The binder covers a patch on a DUF2059 domain-containing protein from the Bacteroidota/Chlorobiota group. This surface is the end of a helix, bearing glutamates, methionines and tyrosine, together with the loop that follows it and another near the C-terminus. The design is an 86-residue minibinder that meets the patch with its first two helices. All structures and binding outcomes described here are computational predictions, and none has been measured.

Target sequence: MKTLIILFTLLISSLSFAQIESFDSTYIDGLKKDVGGTFKEIVKSNLILTEDEAKVFWPVFDEYMAARSPIFDQRANLTEEYMMNYYGMDDVTAKDLINKTMMSYQELLDLRQEFINKMFEKLPAQLVGKFFQLDNRVTTVADLVRMSSTPLVRDKE

Starting design: METLKEKLEKILENAKKDVEEADNLDEARAAARIALRAGEIFAKRSDDKEEREKMKSKIEEFLKEVGLENDGEIAAFAKEVFKKFD

In silico complex, binder last:
Amino acid sequence: MKTLIILFTLLISSLSFAQIESFDSTYIDGLKKDVGGTFKEIVKSNLILTEDEAKVFWPVFDEYMAARSPIFDQRANLTEEYMMNYYGMDDVTAKDLINKTMMSYQELLDLRQEFINKMFEKLPAQLVGKFFQLDNRVTTVADLVRMSSTPLVRDKE
Amino acid sequence: METLKEKLEKILENAKKDVEEADNLDEARAAARIALRAGEIFAKRSDDKEEREKMKSKIEEFLKEVGLENDGEIAAFAKEVFKKFD
Repeated sequence: MKTLIILFTLLISSLSFAQIESFDSTYIDGLKKDVGGTFKEIVKSNLILTEDEAKVFWPVFDEYMAARSPIFDQRANLTEEYMMNYYGMDDVTAKDLINKTMMSYQELLDLRQEFINKMFEKLPAQLVGKFFQLDNRVTTVADLVRMSSTPLVRDKE
Repeated sequence: METLKEKLEKILENAKKDVEEADNLDEARAAARIALRAGEIFAKRSDDKEEREKMKSKIEEFLKEVGLENDGEIAAFAKEVFKKFD
């Protein structure tokens, strides 16, 4: 038991934030500047679409990417606001930032559900499922990188 | 209401203190990265070229004062941040 706990602790320690930085930075840059371009290439490489499916999928995908963009801008701005207030953080600011951050997560979930439902109406559910898996993987990596570069709130300030 | 410049100046001052009080190089680097990230945000949002040049100089001075100007990780990040001031 104690030996397993020590090994587990060492394994967690060896999963340093440096391993997170080993992800292809092209994914991260695409999410920050031109998410549609890089993510679109990932989707093209991983979804096999018939001609008829492509005619339906790509316009809906483009609409989703356009609707998602302001949510990602909002999240980037919240992270920047946090960083600019890092040393001056007080309870009022902290509450405001966390509430807005939670709202941005809710907005993304709502948008995803809306677009998955649109896709279910015209596309096979297995195809829609794979698209969601790709979207979720990319956004999870972006979130992890962002969190690893965002320091925790300071003690006693 | 604090200006963006005033916020960055406070961040540089506090980050310098954190580097000076750091127990190891990783902690010193973490504090310096906070200052550089704030500088990057300032450069993105500032519309005043003269102010950006002045603040770029203050960030350079900060790195010298804390002894991280030539640290490999910090120097590489600083180089990318300083491109945004142009």

At the outset, binder helix 1 lies along target M84 and Y87, while helix 2 covers target M83, M84, Y86 and P151 and pairs its positive charges with target E80. Substitutions always refer to the binder.

The first mutant is I11->T + F77->R. I11, in helix 1, rests against target M84 and Y87, while F77, in helix 4, makes no lasting target contact. The pair is expected to help, and both substitutions are carried forward. T11 keeps only Y87, R77 forms a salt bridge to target E21, and binder K7 gains a hydrogen bond to target N85. The new polar contacts may outweigh the lost packing, though neither substitution can be credited alone.

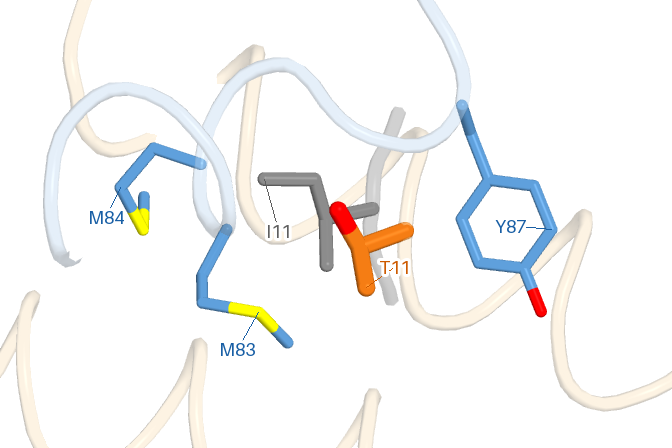
I11->T beside target M83, M84 and Y87, with the old side chain gray, the new one orange and target residues blue. Here and below, any dashes link polar atoms that lie close in one sampled model; the description keeps to bonds found in a majority of the models.

In D18->E + A38->V + R45->N, the original D18 of helix 1 packs against and hydrogen-bonds to target Y87. In helix 2, A38 grazes target M84, and R45 forms salt bridges with target E80 and E81. This mutant ranks lower than the best design so far. E18 retains Y87 and reaches target R154, V38 packs against M84, and binder R37 hydrogen-bonds to target S149. Neutral N45, however, hardly meets E80, and the lost charge pairing plausibly outweighs these gains.

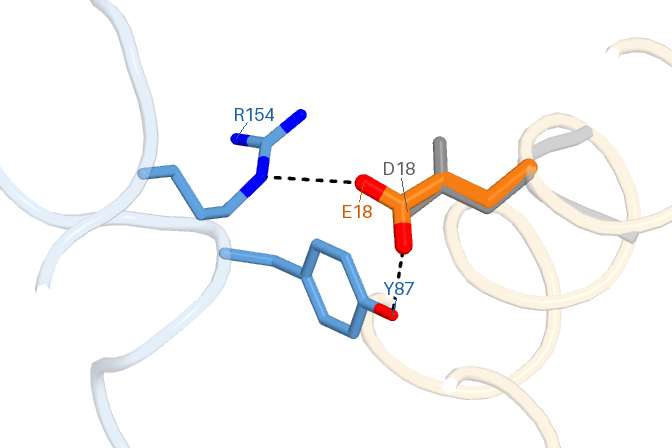
D18->E with target Y87 and R154, the old binder superimposed on the new pose.

L8->F + A15->M alters helix 1, where L8 brushes target M84 and A15 sits against target Y87. The predicted effect is strongly negative. No reliable binding pose emerges, so new contacts cannot be assigned. Both side chains grow, and crowding is a possible cause.

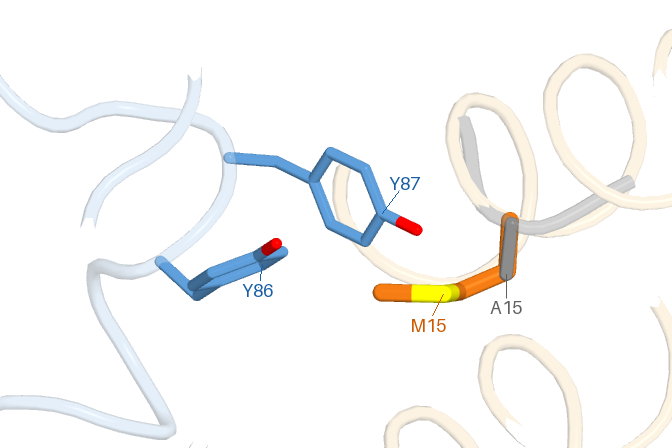
A15->M near target Y86 and Y87, the mutant superimposed on the earlier design's pose.

A15->V + R77->K changes the alanine against target Y87 and the arginine paired with target E21. The mutant scores below the best design so far. V15 still touches Y87, but binder D18 stops packing on that ring, and K77 does not maintain the salt bridge. Branched valine may disturb the fit around the tyrosine, or the missing charge pair may be responsible.

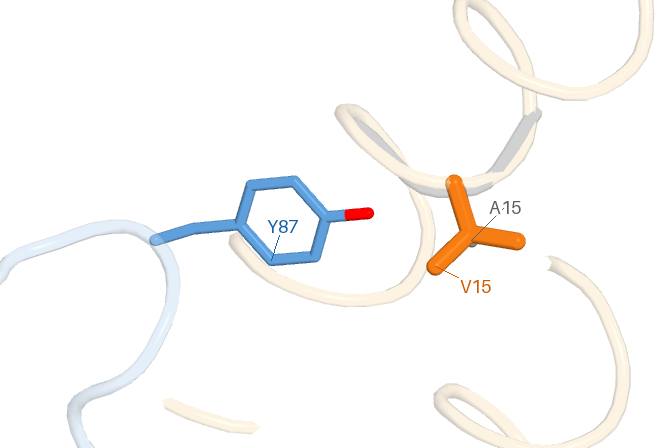
A15->V with target Y87, the old binder superimposed on the new pose.

The mutant K7->N + I41->V involves both contact helices. K7 lies along target M84 and hydrogen-bonds to N85, while I41 packs against target E80 and M84. The change is predicted to destabilize the complex greatly. N7 touches M84 and bonds to its backbone instead of N85, and V41 keeps its partners. Binder K44 and R45 gain packing on E80, but binder L4, A15 and I34 lose packing on target M84, Y87 and M83, respectively. The shorter side chains seem to leave the helices less well seated.

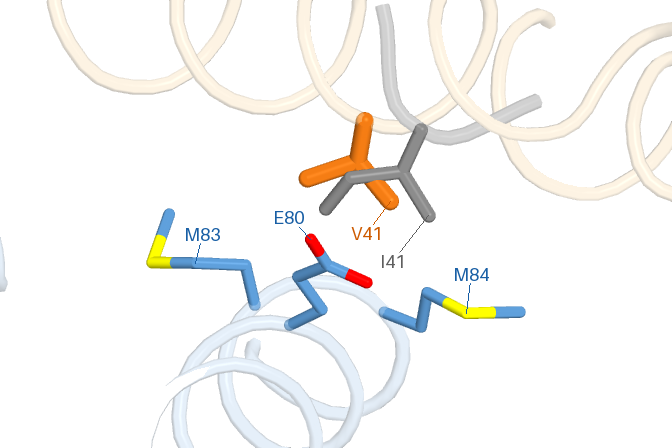
I41->V with target E80, M83 and M84.

A38->K + K44->L falls in helix 2. A38 only skims target M84, and K44 forms a salt bridge with target E80 while lying near the like charge of target K32. The pair is expected to hurt badly, and the model finds no dependable pose. Leucine would relieve the repulsion but forfeit the bridge, and lysine at 38 would bring a long, charged group to a greasy surface.

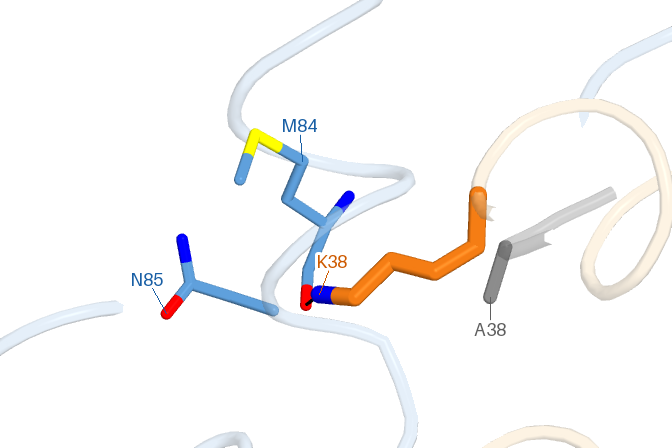
A38->K near target M84 and N85.

K7->H + N14->M + A31->K replaces the lysine on target M84 and N85, a helix 1 asparagine resting on target Y87, and a helix 2 alanine at the fringe of that ring. This mutant ranks far lower. Its placement on the target is uncertain, leaving no contacts to explain the result. Longer side chains around Y87 or loss of the bond to N85 could contribute.

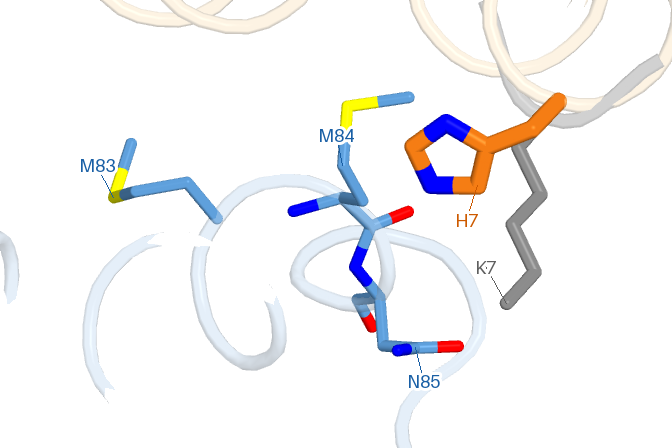
K7->H near target M83, M84 and N85, the mutant superimposed on the earlier design's pose.

In I34->A + K44->Y, the isoleucine of helix 2 nestles among target M83, Y86, Y87 and P151, and the lysine pairs with target E80. The predicted effect is large and negative, with no well-defined pose. Alanine probably leaves the hydrophobic cluster underfilled, and tyrosine cannot supply the charge that suits E80.

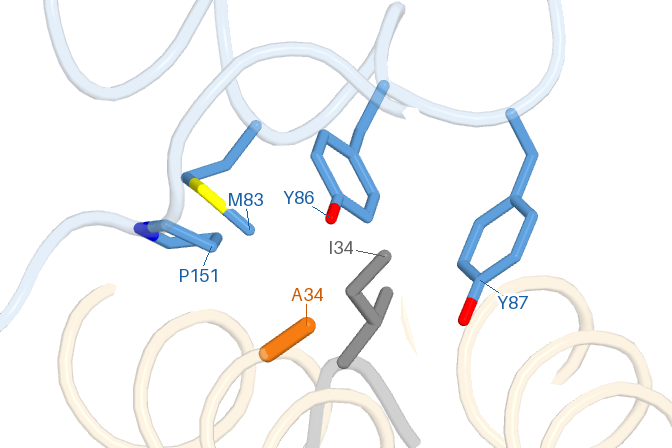
I34->A with target M83, Y86, Y87 and P151.

L4->D + K10->R + A38->V changes L4, which packs against target M84 near the start of helix 1, and K10 and A38, which graze target G88 and M84, respectively. The mutant scores above the best design so far, and all three substitutions are kept. The pose shifts: D4 remains against M84, R10 lightly touches target M84, N85, Y87 and G88, and V38 packs against both M83 and M84. Binder D18 also gains a salt bridge to target R154. Fuller packing and this bridge may explain the gain, but A38->V also appears in an earlier, lower-ranked mutant and cannot be credited alone.

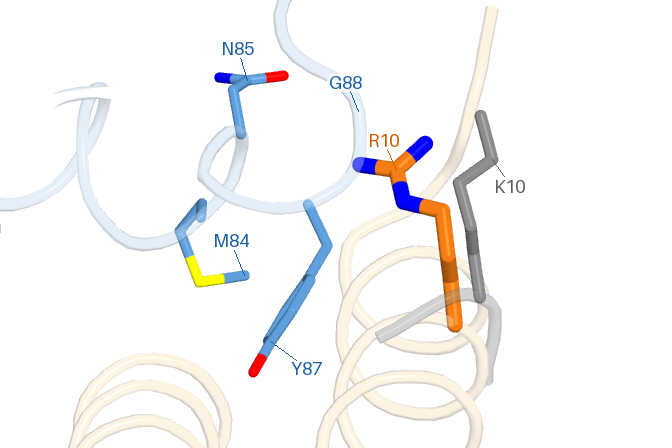
K10->R with target M84, N85, Y87 and G88.

K49->P + V66->I + F82->L alters residues in helices 3 and 4 that have no persistent target contact. The predicted effect is essentially neutral, and the substitutions are not kept. The replacements also stay clear of the target, which probably accounts for the tolerance.

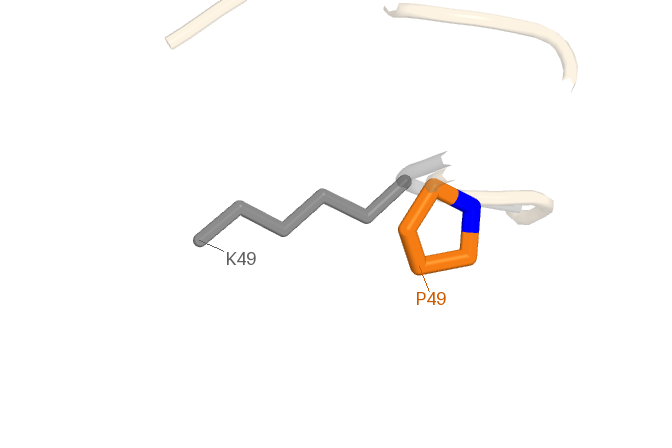
K49->P, with no target residue close enough to be drawn.

R10->E + I34->L + V38->S changes the arginine skimming the target from M84 to G88, the isoleucine amid target M83, Y86, Y87 and P151, and the valine on both methionines. The combination is predicted to destabilize the complex severely. E10 grazes only Y87 and G88, L34 misses P151, and S38 scarcely reaches the methionines. Binder D18 loses its bridge to target R154. Leucine's different branching and serine's small, polar side chain likely fit the hydrophobic surface poorly.

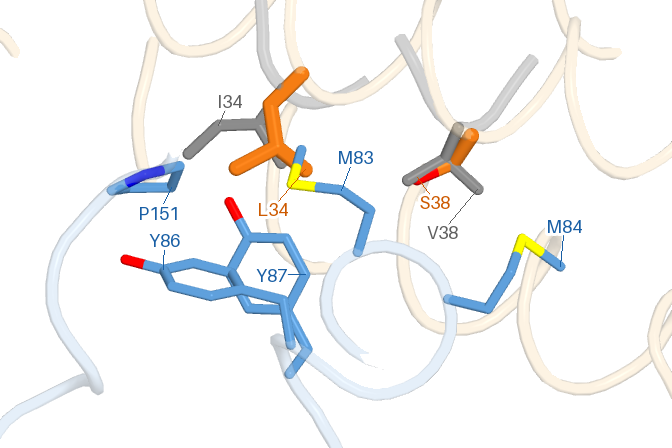
I34->L and V38->S with target M83, M84, Y86, Y87 and P151.

In R37->V + E80->F, R37 of helix 2 lies against target M83, while the binder's own E80, in helix 4, has no regular target partner. The mutant ranks lower. V37 keeps M83, F80 packs against target T26, and binder E40 hydrogen-bonds to target S25, but binder D18 parts from target R154. The added peripheral contacts apparently do not compensate.

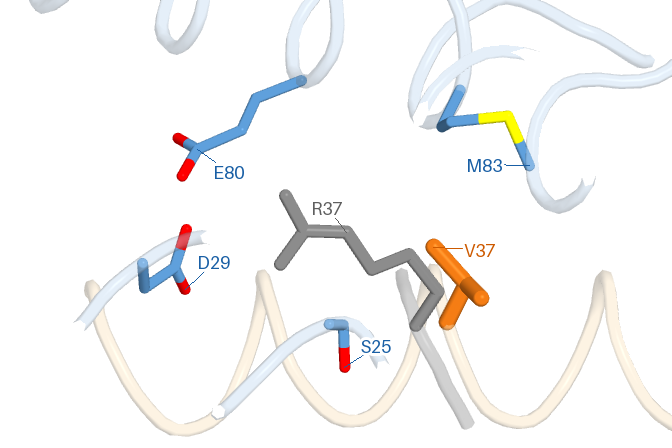
R37->V with target S25, D29, E80 and M83.

N14->W + A15->Y + K44->R replaces two neighbors on target Y87 and the lysine paired with target E80. These substitutions are expected to hurt greatly, and no trustworthy pose results. Since arginine preserves the charge, crowding of Y87 by two large rings is the likelier cause, though it is not isolated.

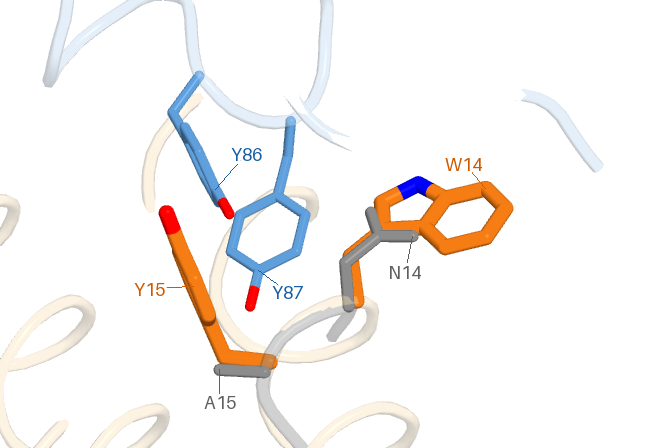
N14->W and A15->Y near target Y86 and Y87, the mutant superimposed on the earlier design's pose.

V19->A + K54->E affects helices 1 and 3 at positions without sustained target contact. It scores below the best design so far. Neither new residue engages the target, yet binder A15, D18 and V38 lose their packing on target Y87, bridge to R154 and packing on M84, respectively. Binder L8 gains packing on M84, as do K44 and R45 on target E80. An indirect change in how the helices sit is possible, but the contacts do not reveal its cause.

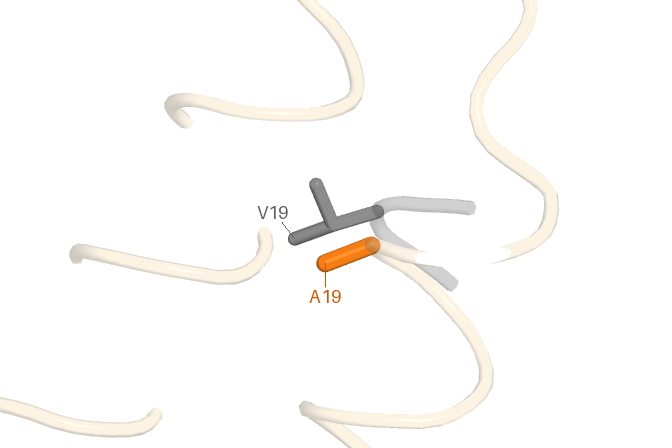
V19->A, with the old binder superimposed on the new pose and no target residue close enough to be drawn.

In A15->Q + R77->F, A15 rests on target Y87, while R77 no longer holds a target contact in the current pose. The predicted effect is sharply negative. Q15 packs against and hydrogen-bonds to Y87, binder R10 bonds to that residue's backbone, and F77 stays unengaged. The bridge from binder D18 to target R154 disappears. Extra hydrogen bonds seem not to offset the disturbance from a longer residue at 15.

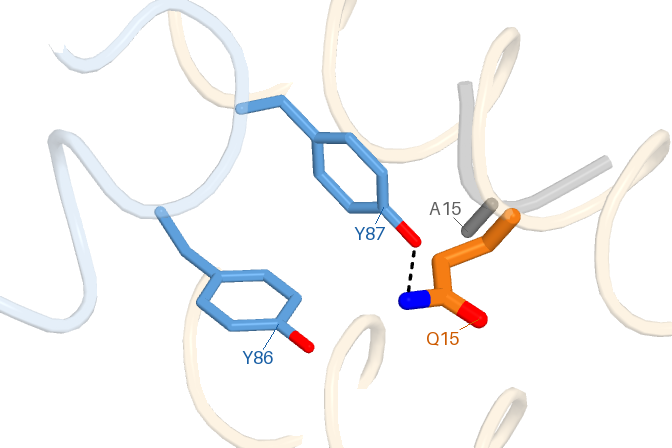
A15->Q with target Y86 and Y87.

The best design overall carries L4->D + K10->R + I11->T + A38->V + F77->R. It ranks higher than the start, and its interface is predicted with confidence.

Final design: METDKEKLERTLENAKKDVEEADNLDEARAAARIALRVGEIFAKRSDDKEEREKMKSKIEEFLKEVGLENDGEIAARAKEVFKKFD

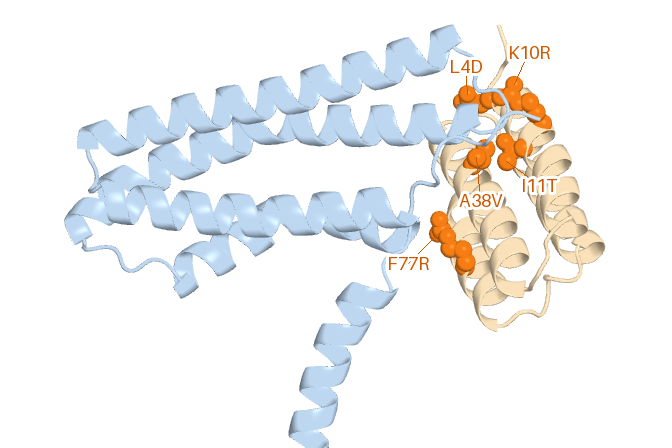
The final complex, with the target pale blue, the binder pale orange and side chains that differ from the start as orange spheres.

The predictions favor a closely fitted hydrophobic center bordered by complementary charges, although every mutant combines substitutions and single-position preferences remain inferences. Binder I34, V38 and I41 supply branched aliphatic side chains, with I34 reaching target M83, Y86, Y87 and P151 and the others covering M83 and M84. Target Y87 is best accommodated by compact binder T11, N14 and A15, with D18 hydrogen-bonding to it and pairing with target R154. At the edges, the models favor positive binder K44 and R45 opposite target E80 and E81, and binder K7 spanning target M84 and N85.

They disfavor enlarging binder position 15, where every replacement belongs to a lower-ranked mutant, as well as bulk at 14, a smaller or differently branched residue at 34, polar groups at 38 and loss of charge at 44 or 45. Extra hydrogen bonds or peripheral contacts are not expected to repay a disturbed fit around the target's methionines and Y87.